A methionine lay at the heart of our site, on a helix of the target, a STAS domain-containing protein from Streptomycetaceae. Facing it was a helical minibinder of 73 residues.

Here is the target: MTTHQPQPAAPGPLPVIAPHGDFDEDTLPPLEAQVREAVNAHGGLILDAANITFGDSTFLRLIMTTHQEADLRIAAPSPAITRLISIVGADQVLNIHPTVEAARSA

And the starting binder: PSAVEILEQRARALREALDRVEADPSDENIAALLERAREFIVQMLNIPGGEYLEKYFPLFDRLVDTLLRVLGN

Co-folded model of the target and the binder:
């Protein structure tokens, strides 16, 4: 019998990551590590973007790659992040929610 | 055509729109760039598996840099 069938991980609440400040090539790596860990452990995450004051193309690439690979939900994006996402049209595809609570129930 | 072939077609159109804006950042060329960007981004993000996103990182970086420059001024 080829079936040593591990139980799939029970679905549980996605972890919430709530970073603060500006994210660019220099400041992104700790956030990237948190996101990768959440994806590996839980299959996704809620990114609480209320306190992200700036993001550049490097930040957007993390968001877009994570969306492609996992269940990424973006909650409460700051005005700066909302503009960044909309300028490239990614708001048509990304899972954006007005609150963390809304993102949890999606 | 396949989803990947459509993505490549949209990438070529995006490169052409970027070339036009760089030569002449008129309102017409910027509006066309925005339209090509949306078409490309939607197609790229709807292809499962993510492998194509890395292939297009240089194009994506060029797009973001160009849009921030022309819309930020």
């Amino acid at each position: 019998m080829t079936t040593h069938q591990p139980q799939p991980a029970a679905p549980g609440p996605l972890p919430v990551i709530a970073p603060h400040g500006d994210f660019d090539e220099d400041t992104l790596p700790p956030l990237e590590a948190q996101v990768r860990e959440a994806v590996n452990a839980h299959g996704g995450l809620i990114l609480d973007a209320a306190n992200i004051t700036f993001g550049d193309s490097t930040f957007l690439r993390l968001i877009m790659t994570t969306h492609q690979e996992a269940d990424l939900r973006i909650a409460a994006p700051s005005p700066a992040i909302t503009r960044l996402i909309s300028i490239v049209g990614a708001d048509q595809v990304l899972n954006i929610h007005p609150t963390v609570e809304a993102a949890r129930s999606a | 055509p396949s989803a990947v072939e459509i993505l490549e077609q949209r990438a070529r159109a995006l490169r052409e729109a970027l070339d036009r804006v760089e030569a002449d950042p008129s309102d017409e060329n910027i509006a066309a760039l925005l339209e090509r960007a949306r078409e490309f981004i939607v197609q790229m993000l709807n292809i499962p598996g993510g492998e194509y996103l890395e292939k297009y990182f240089p194009l994506f970086d060029r797009l973001v840099d160009t849009l921030l420059r022309v819309l930020g001024n």

Everything you'll hear about structure and binding was computed from models, not measured. Each step made one mutation in the working design, meaning the best variant so far.

## Step 1: I41F

We begin on the binder's second helix, where I41 rested against the target's V88 and A90. When I41F was introduced, predicted binding weakened. No reliable pose emerged, so I can only suggest that the rigid ring was too bulky there.

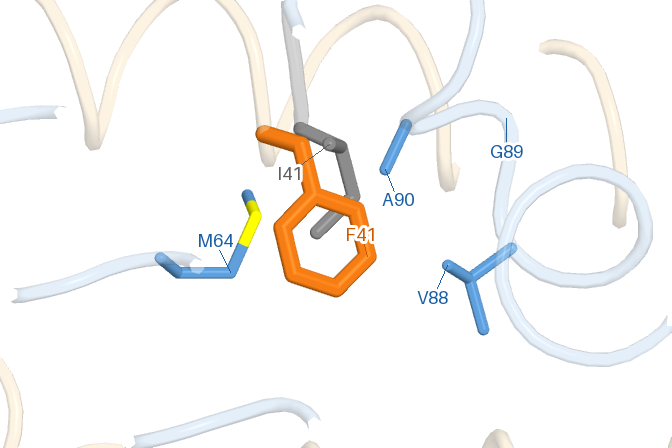
Binder mutation I41F, with the old side chain gray, the new one orange, and target residues M64, V88, G89 and A90 blue. Here and below, any dashes link polar atoms that lie close in one sampled model; some don't hold up in repeat predictions, and the text doesn't count them.

## Step 2: A37M

One turn earlier, the binder's A37 just grazed target V88. Modelled binding after A37M was worse than that of the working design. The complex could not be placed with confidence; perhaps methionine needed more room than alanine had.

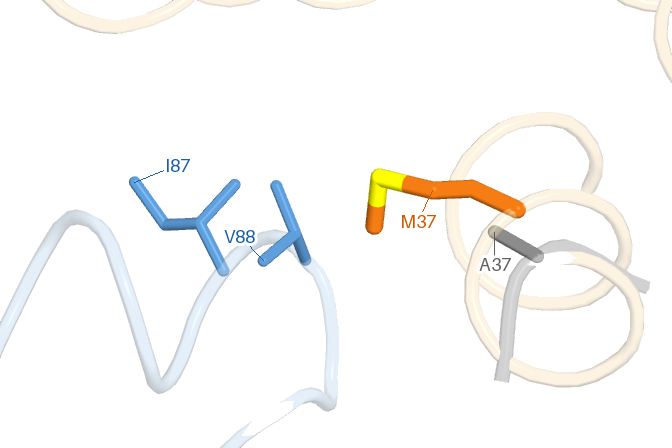
A37M beside target I87 and V88.

## Step 3: A37F

That same alanine, at the fringe of target V88, next became phenylalanine. Due to A37F, the predicted interaction was badly undermined. Again the pose was uncertain, but both results would fit a tight gap that suited a small residue.

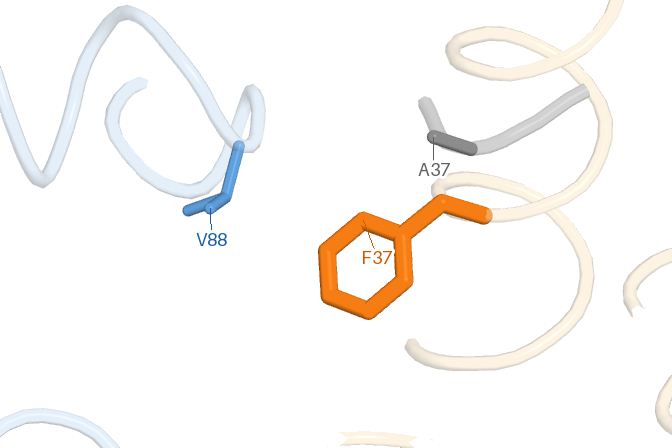
A37F beside target V88.

## Step 4: L45I

Near the end of helix 2, binder L45 nestled among target M64, Q68 and V93. The L45I substitution was about neutral for predicted affinity, so leucine stayed. Isoleucine kept M64 and V93 and traded Q68 for H67, while binder I41 lost target A90. Apparently either hydrophobic shape could serve.

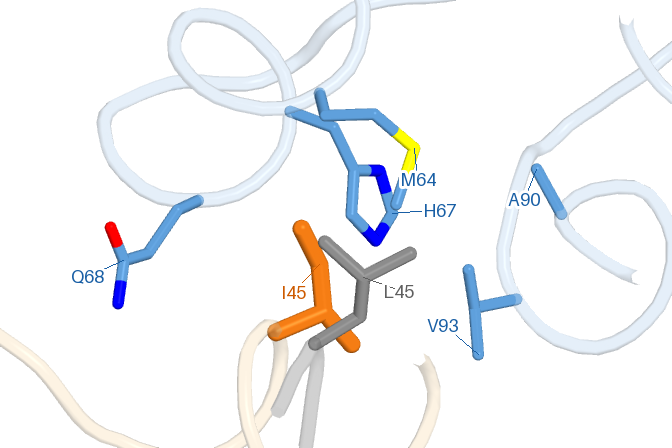
L45I among target M64, H67, Q68, A90 and V93.

## Step 5: M44A

Next door, binder M44 made a backbone hydrogen bond to target Q68. When M44A was introduced, computed binding was essentially unchanged, and the mutation was not kept. The bond survived, as you might expect when it needs no side chain on the binder.

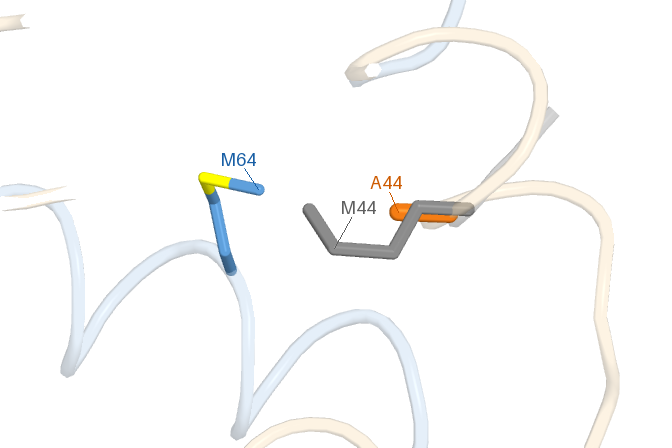
M44A near target M64.

## Step 6: M44L

What about leucine for that methionine, with its backbone link to target Q68? Predicted binding after M44L was on par with the working design, so methionine remained. The link persisted again, suggesting that the side chain mattered little here.

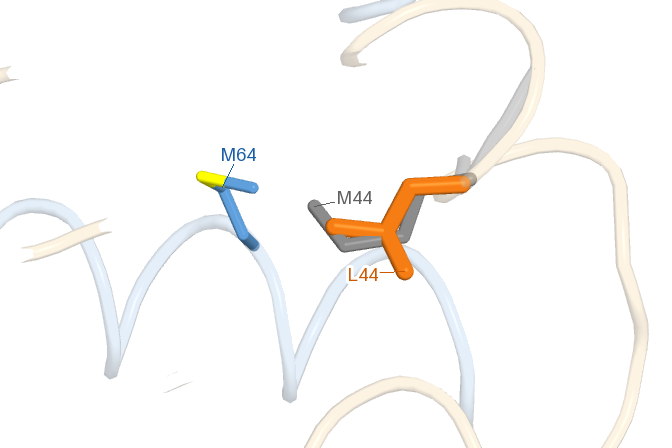
M44L near target M64.

## Step 7: L53I

Over on helix 3, binder L53 leaned on target T65. Due to L53I, the modelled interaction was greatly reinforced, and this variant became the working design.

Isoleucine reached target M64 as well as T65. Elsewhere, binder G49 gained a backbone hydrogen bond to target Q68, binder E54 formed a salt bridge with target R61, and binder F57 met target S57. In exchange, the binder lost M44's bond to Q68, F57's contact with T65 and F60's with R61. Isoleucine branches closer to the backbone than leucine, and that shape may have seated the helix better, letting its neighbours rearrange.

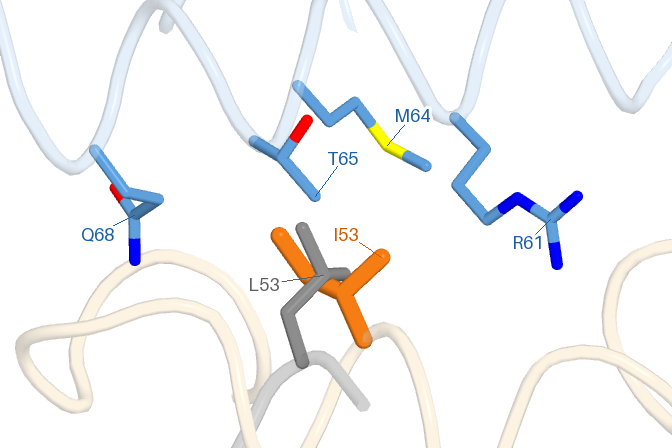
L53I among target R61, M64, T65 and Q68.

## Step 8: F57E

Binder F57 now lay across target S57, T58 and R61. The F57E substitution sharply reduced predicted affinity. Glutamate did form a salt bridge with R61, as did binder D61, but it left S57 and T58 uncovered, and binder E54 lost its own bridge. The new charge pairs probably could not replace the ring's broad packing surface.

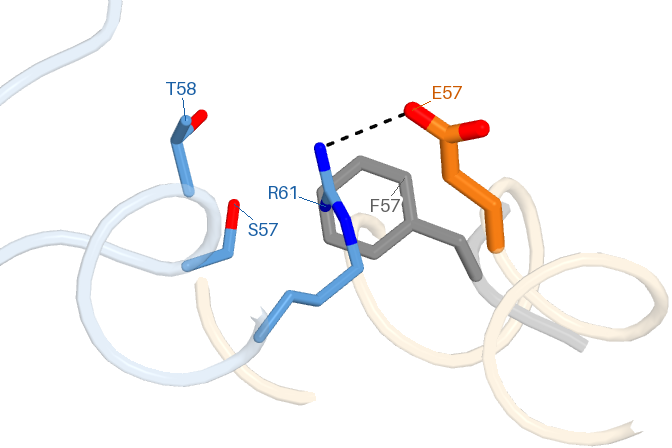
F57E facing target S57, T58 and R61.

## Step 9: F57Y

Tyrosine added a hydroxyl to the ring covering target S57, T58 and R61. When F57Y entered the working design, expected binding hardly moved, and phenylalanine stayed. Tyrosine touched S57 and R61 and hydrogen-bonded to S57 and the T58 backbone. Those bonds may only have repaid the cost of taking polar groups out of water.

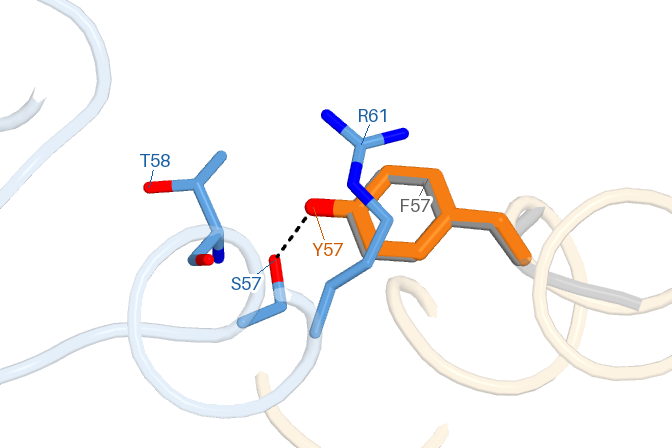
F57Y facing target S57, T58 and R61.

## Step 10: L68V

Farther along helix 3, binder L68 sat against target I87. Computed binding after L68V was about level with the working design, which kept its leucine. Valine only brushed I87, and binder L71 lost a backbone hydrogen bond to target R83, while binder R38 picked up target Q92. The gain may have offset the losses.

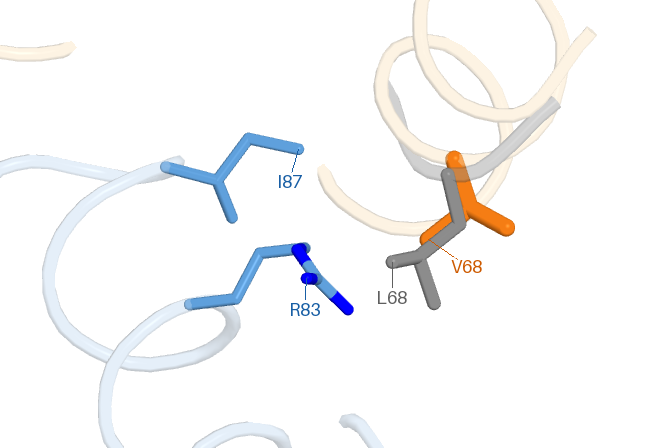
L68V near target R83 and I87.

## Step 11: L45S

Back to binder L45, which contacted target M64, Q68 and V93 and now also made a backbone hydrogen bond to Q68. Due to L45S, the predicted interaction was severely undermined. Serine retained only V93, and binder M44 and F60 both came away from target M64. Recall that isoleucine was tolerated: this position seemed to need hydrophobic bulk, which a small polar residue could not supply.

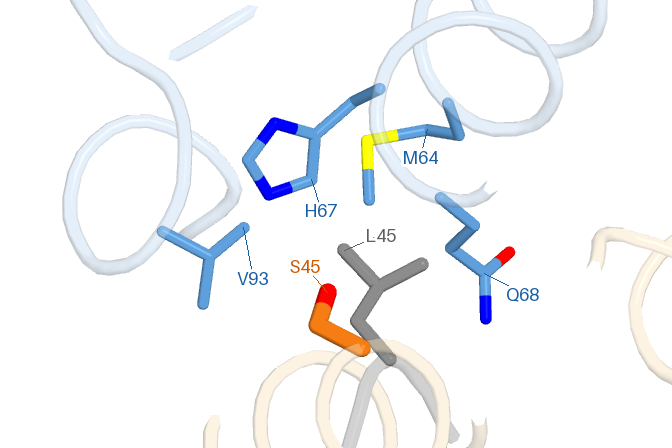
L45S among target M64, H67, Q68 and V93.

## Step 12: D61Y

Midway along helix 3, binder D61 touched target S57 and hydrogen-bonded to it. The D61Y substitution lowered modelled affinity. Tyrosine kept the contact without the bond, and binder R38 lost target G89. A compact carboxylate was probably the better partner for the serine.

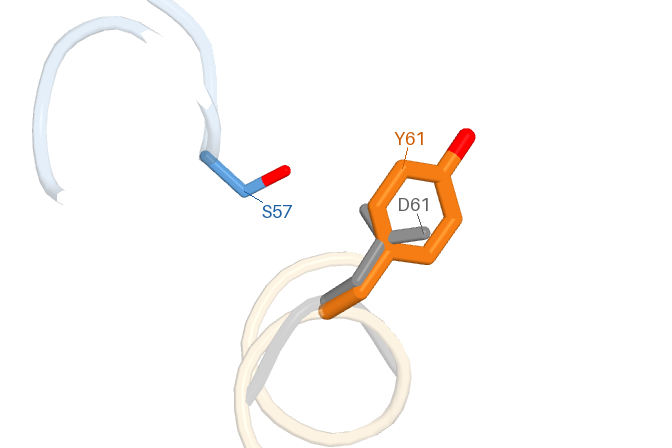
D61Y beside target S57.

## Step 13: I53V

Valine trimmed one carbon from binder I53, which lay against target M64 and T65. When I53V was introduced, predicted binding fell steeply. Valine still touched both residues, though binder L45 lost its backbone bond to target Q68. The contacts hardly explain so large a drop. With leucine also ranking well below isoleucine, my inference is that both early branching and reach mattered.

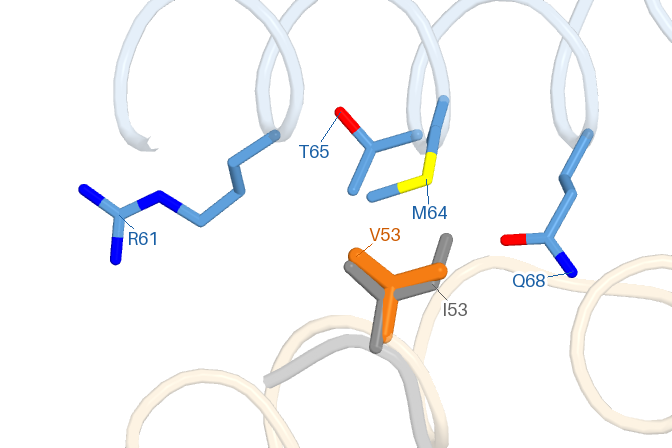
I53V among target R61, M64, T65 and Q68.

## Step 14: G50T

In the loop between helices 2 and 3, binder G50 had no lasting contact with the target. Predicted binding after G50T was better than that of the working design, so the mutation was carried forward alongside L53I.

Threonine settled against target T65 and E69. Farther away, binder L34, R38 and L68 gained contacts with target I87, Q92 and F54, respectively. A side chain here plausibly filled unused space, and it may also have steadied a loop that glycine left flexible.

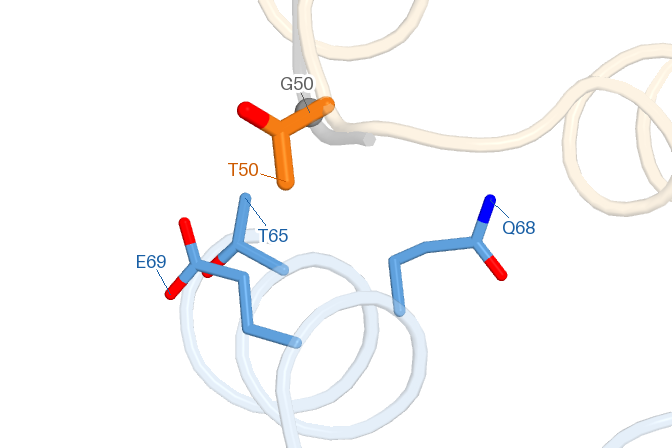
G50T beside target T65, Q68 and E69.

## Step 15: F57W

Tryptophan enlarged the ring of binder F57, which still spanned target S57, T58 and R61. Due to F57W, the computed interaction was weakened. The indole held S57 and R61 but missed T58, while target V88 exchanged binder F60 for I41. The larger ring may have nudged the helices out of their best fit.

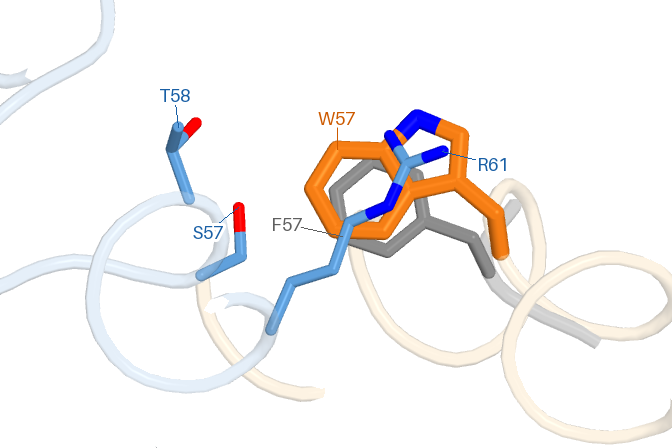
F57W facing target S57, T58 and R61.

## Step 16: F57Y

With the loop threonine in place, tyrosine again replaced the phenylalanine over target S57, T58 and R61. The F57Y substitution was roughly neutral for expected affinity and was not adopted. It made the same hydrogen bonds to S57 and the T58 backbone as before, suggesting that the six-membered ring did the useful work.

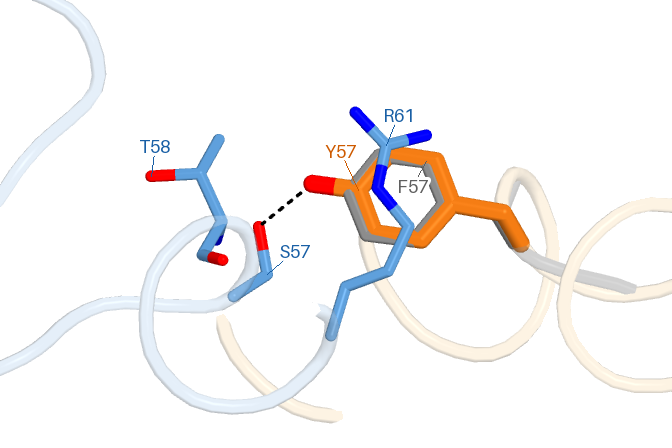
F57Y with target S57, T58 and R61.

## Step 17: P48N

In the binder's connecting loop, P48 only skimmed target Q68. When P48N was introduced, modelled binding weakened. Asparagine found no stable partner, and binder L34 and L68 lost target I87 and F54, respectively. Proline restricts the backbone, so its value may have lain in holding the loop and helices in position.

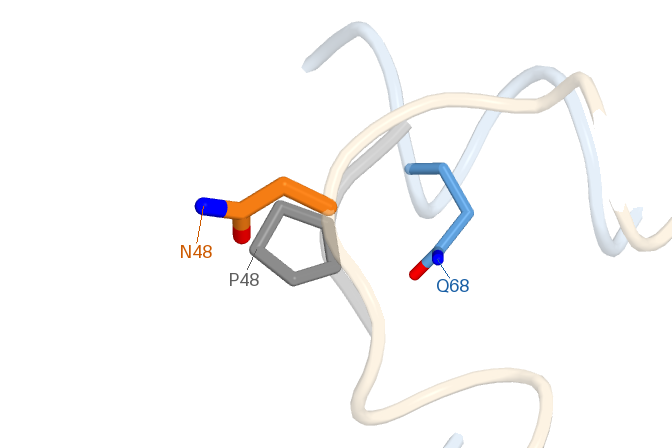
P48N near target Q68.

## The design and its target

The best design overall carried L53I and G50T. Its predicted binding was far better than the start's, and its interface was modelled with confidence.

Here is its sequence: PSAVEILEQRARALREALDRVEADPSDENIAALLERAREFIVQMLNIPGTEYIEKYFPLFDRLVDTLLRVLGN

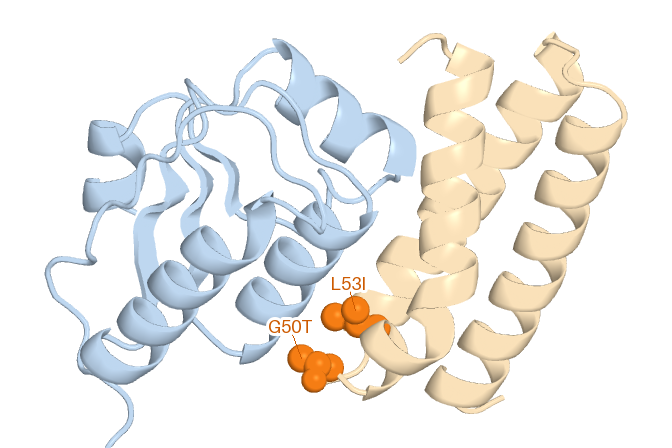
The whole final complex, with the target pale blue, the binder pale orange, and side chains that differ from the start as orange spheres.

So what did this target want? The predictions favored hydrophobic packing around its M64, with isoleucine at binder position 53 and leucine or isoleucine at 45. They favored phenylalanine or tyrosine at binder 57, over target S57 and R61, and aspartate at binder 61 to hydrogen-bond with that serine. In the binder's loop they preferred proline at 48 and threonine at 50, with nearby backbone groups bonding to target Q68. Binder F60 against target M64, E54 against target R61, and L34, L67 and L71 around target I87 also formed part of the modelled interface, though none was varied.

Binder positions 44 and 68 tolerated the changes tried. The predictions argued against large residues at 37, an aromatic ring at 41 or 61, serine at 45, valine or leucine at 53, glutamate or tryptophan at 57, and asparagine at 48. Overall, they favored side chains of closely fitting size and shape, and an added salt bridge or hydrogen bond did not by itself improve predicted binding.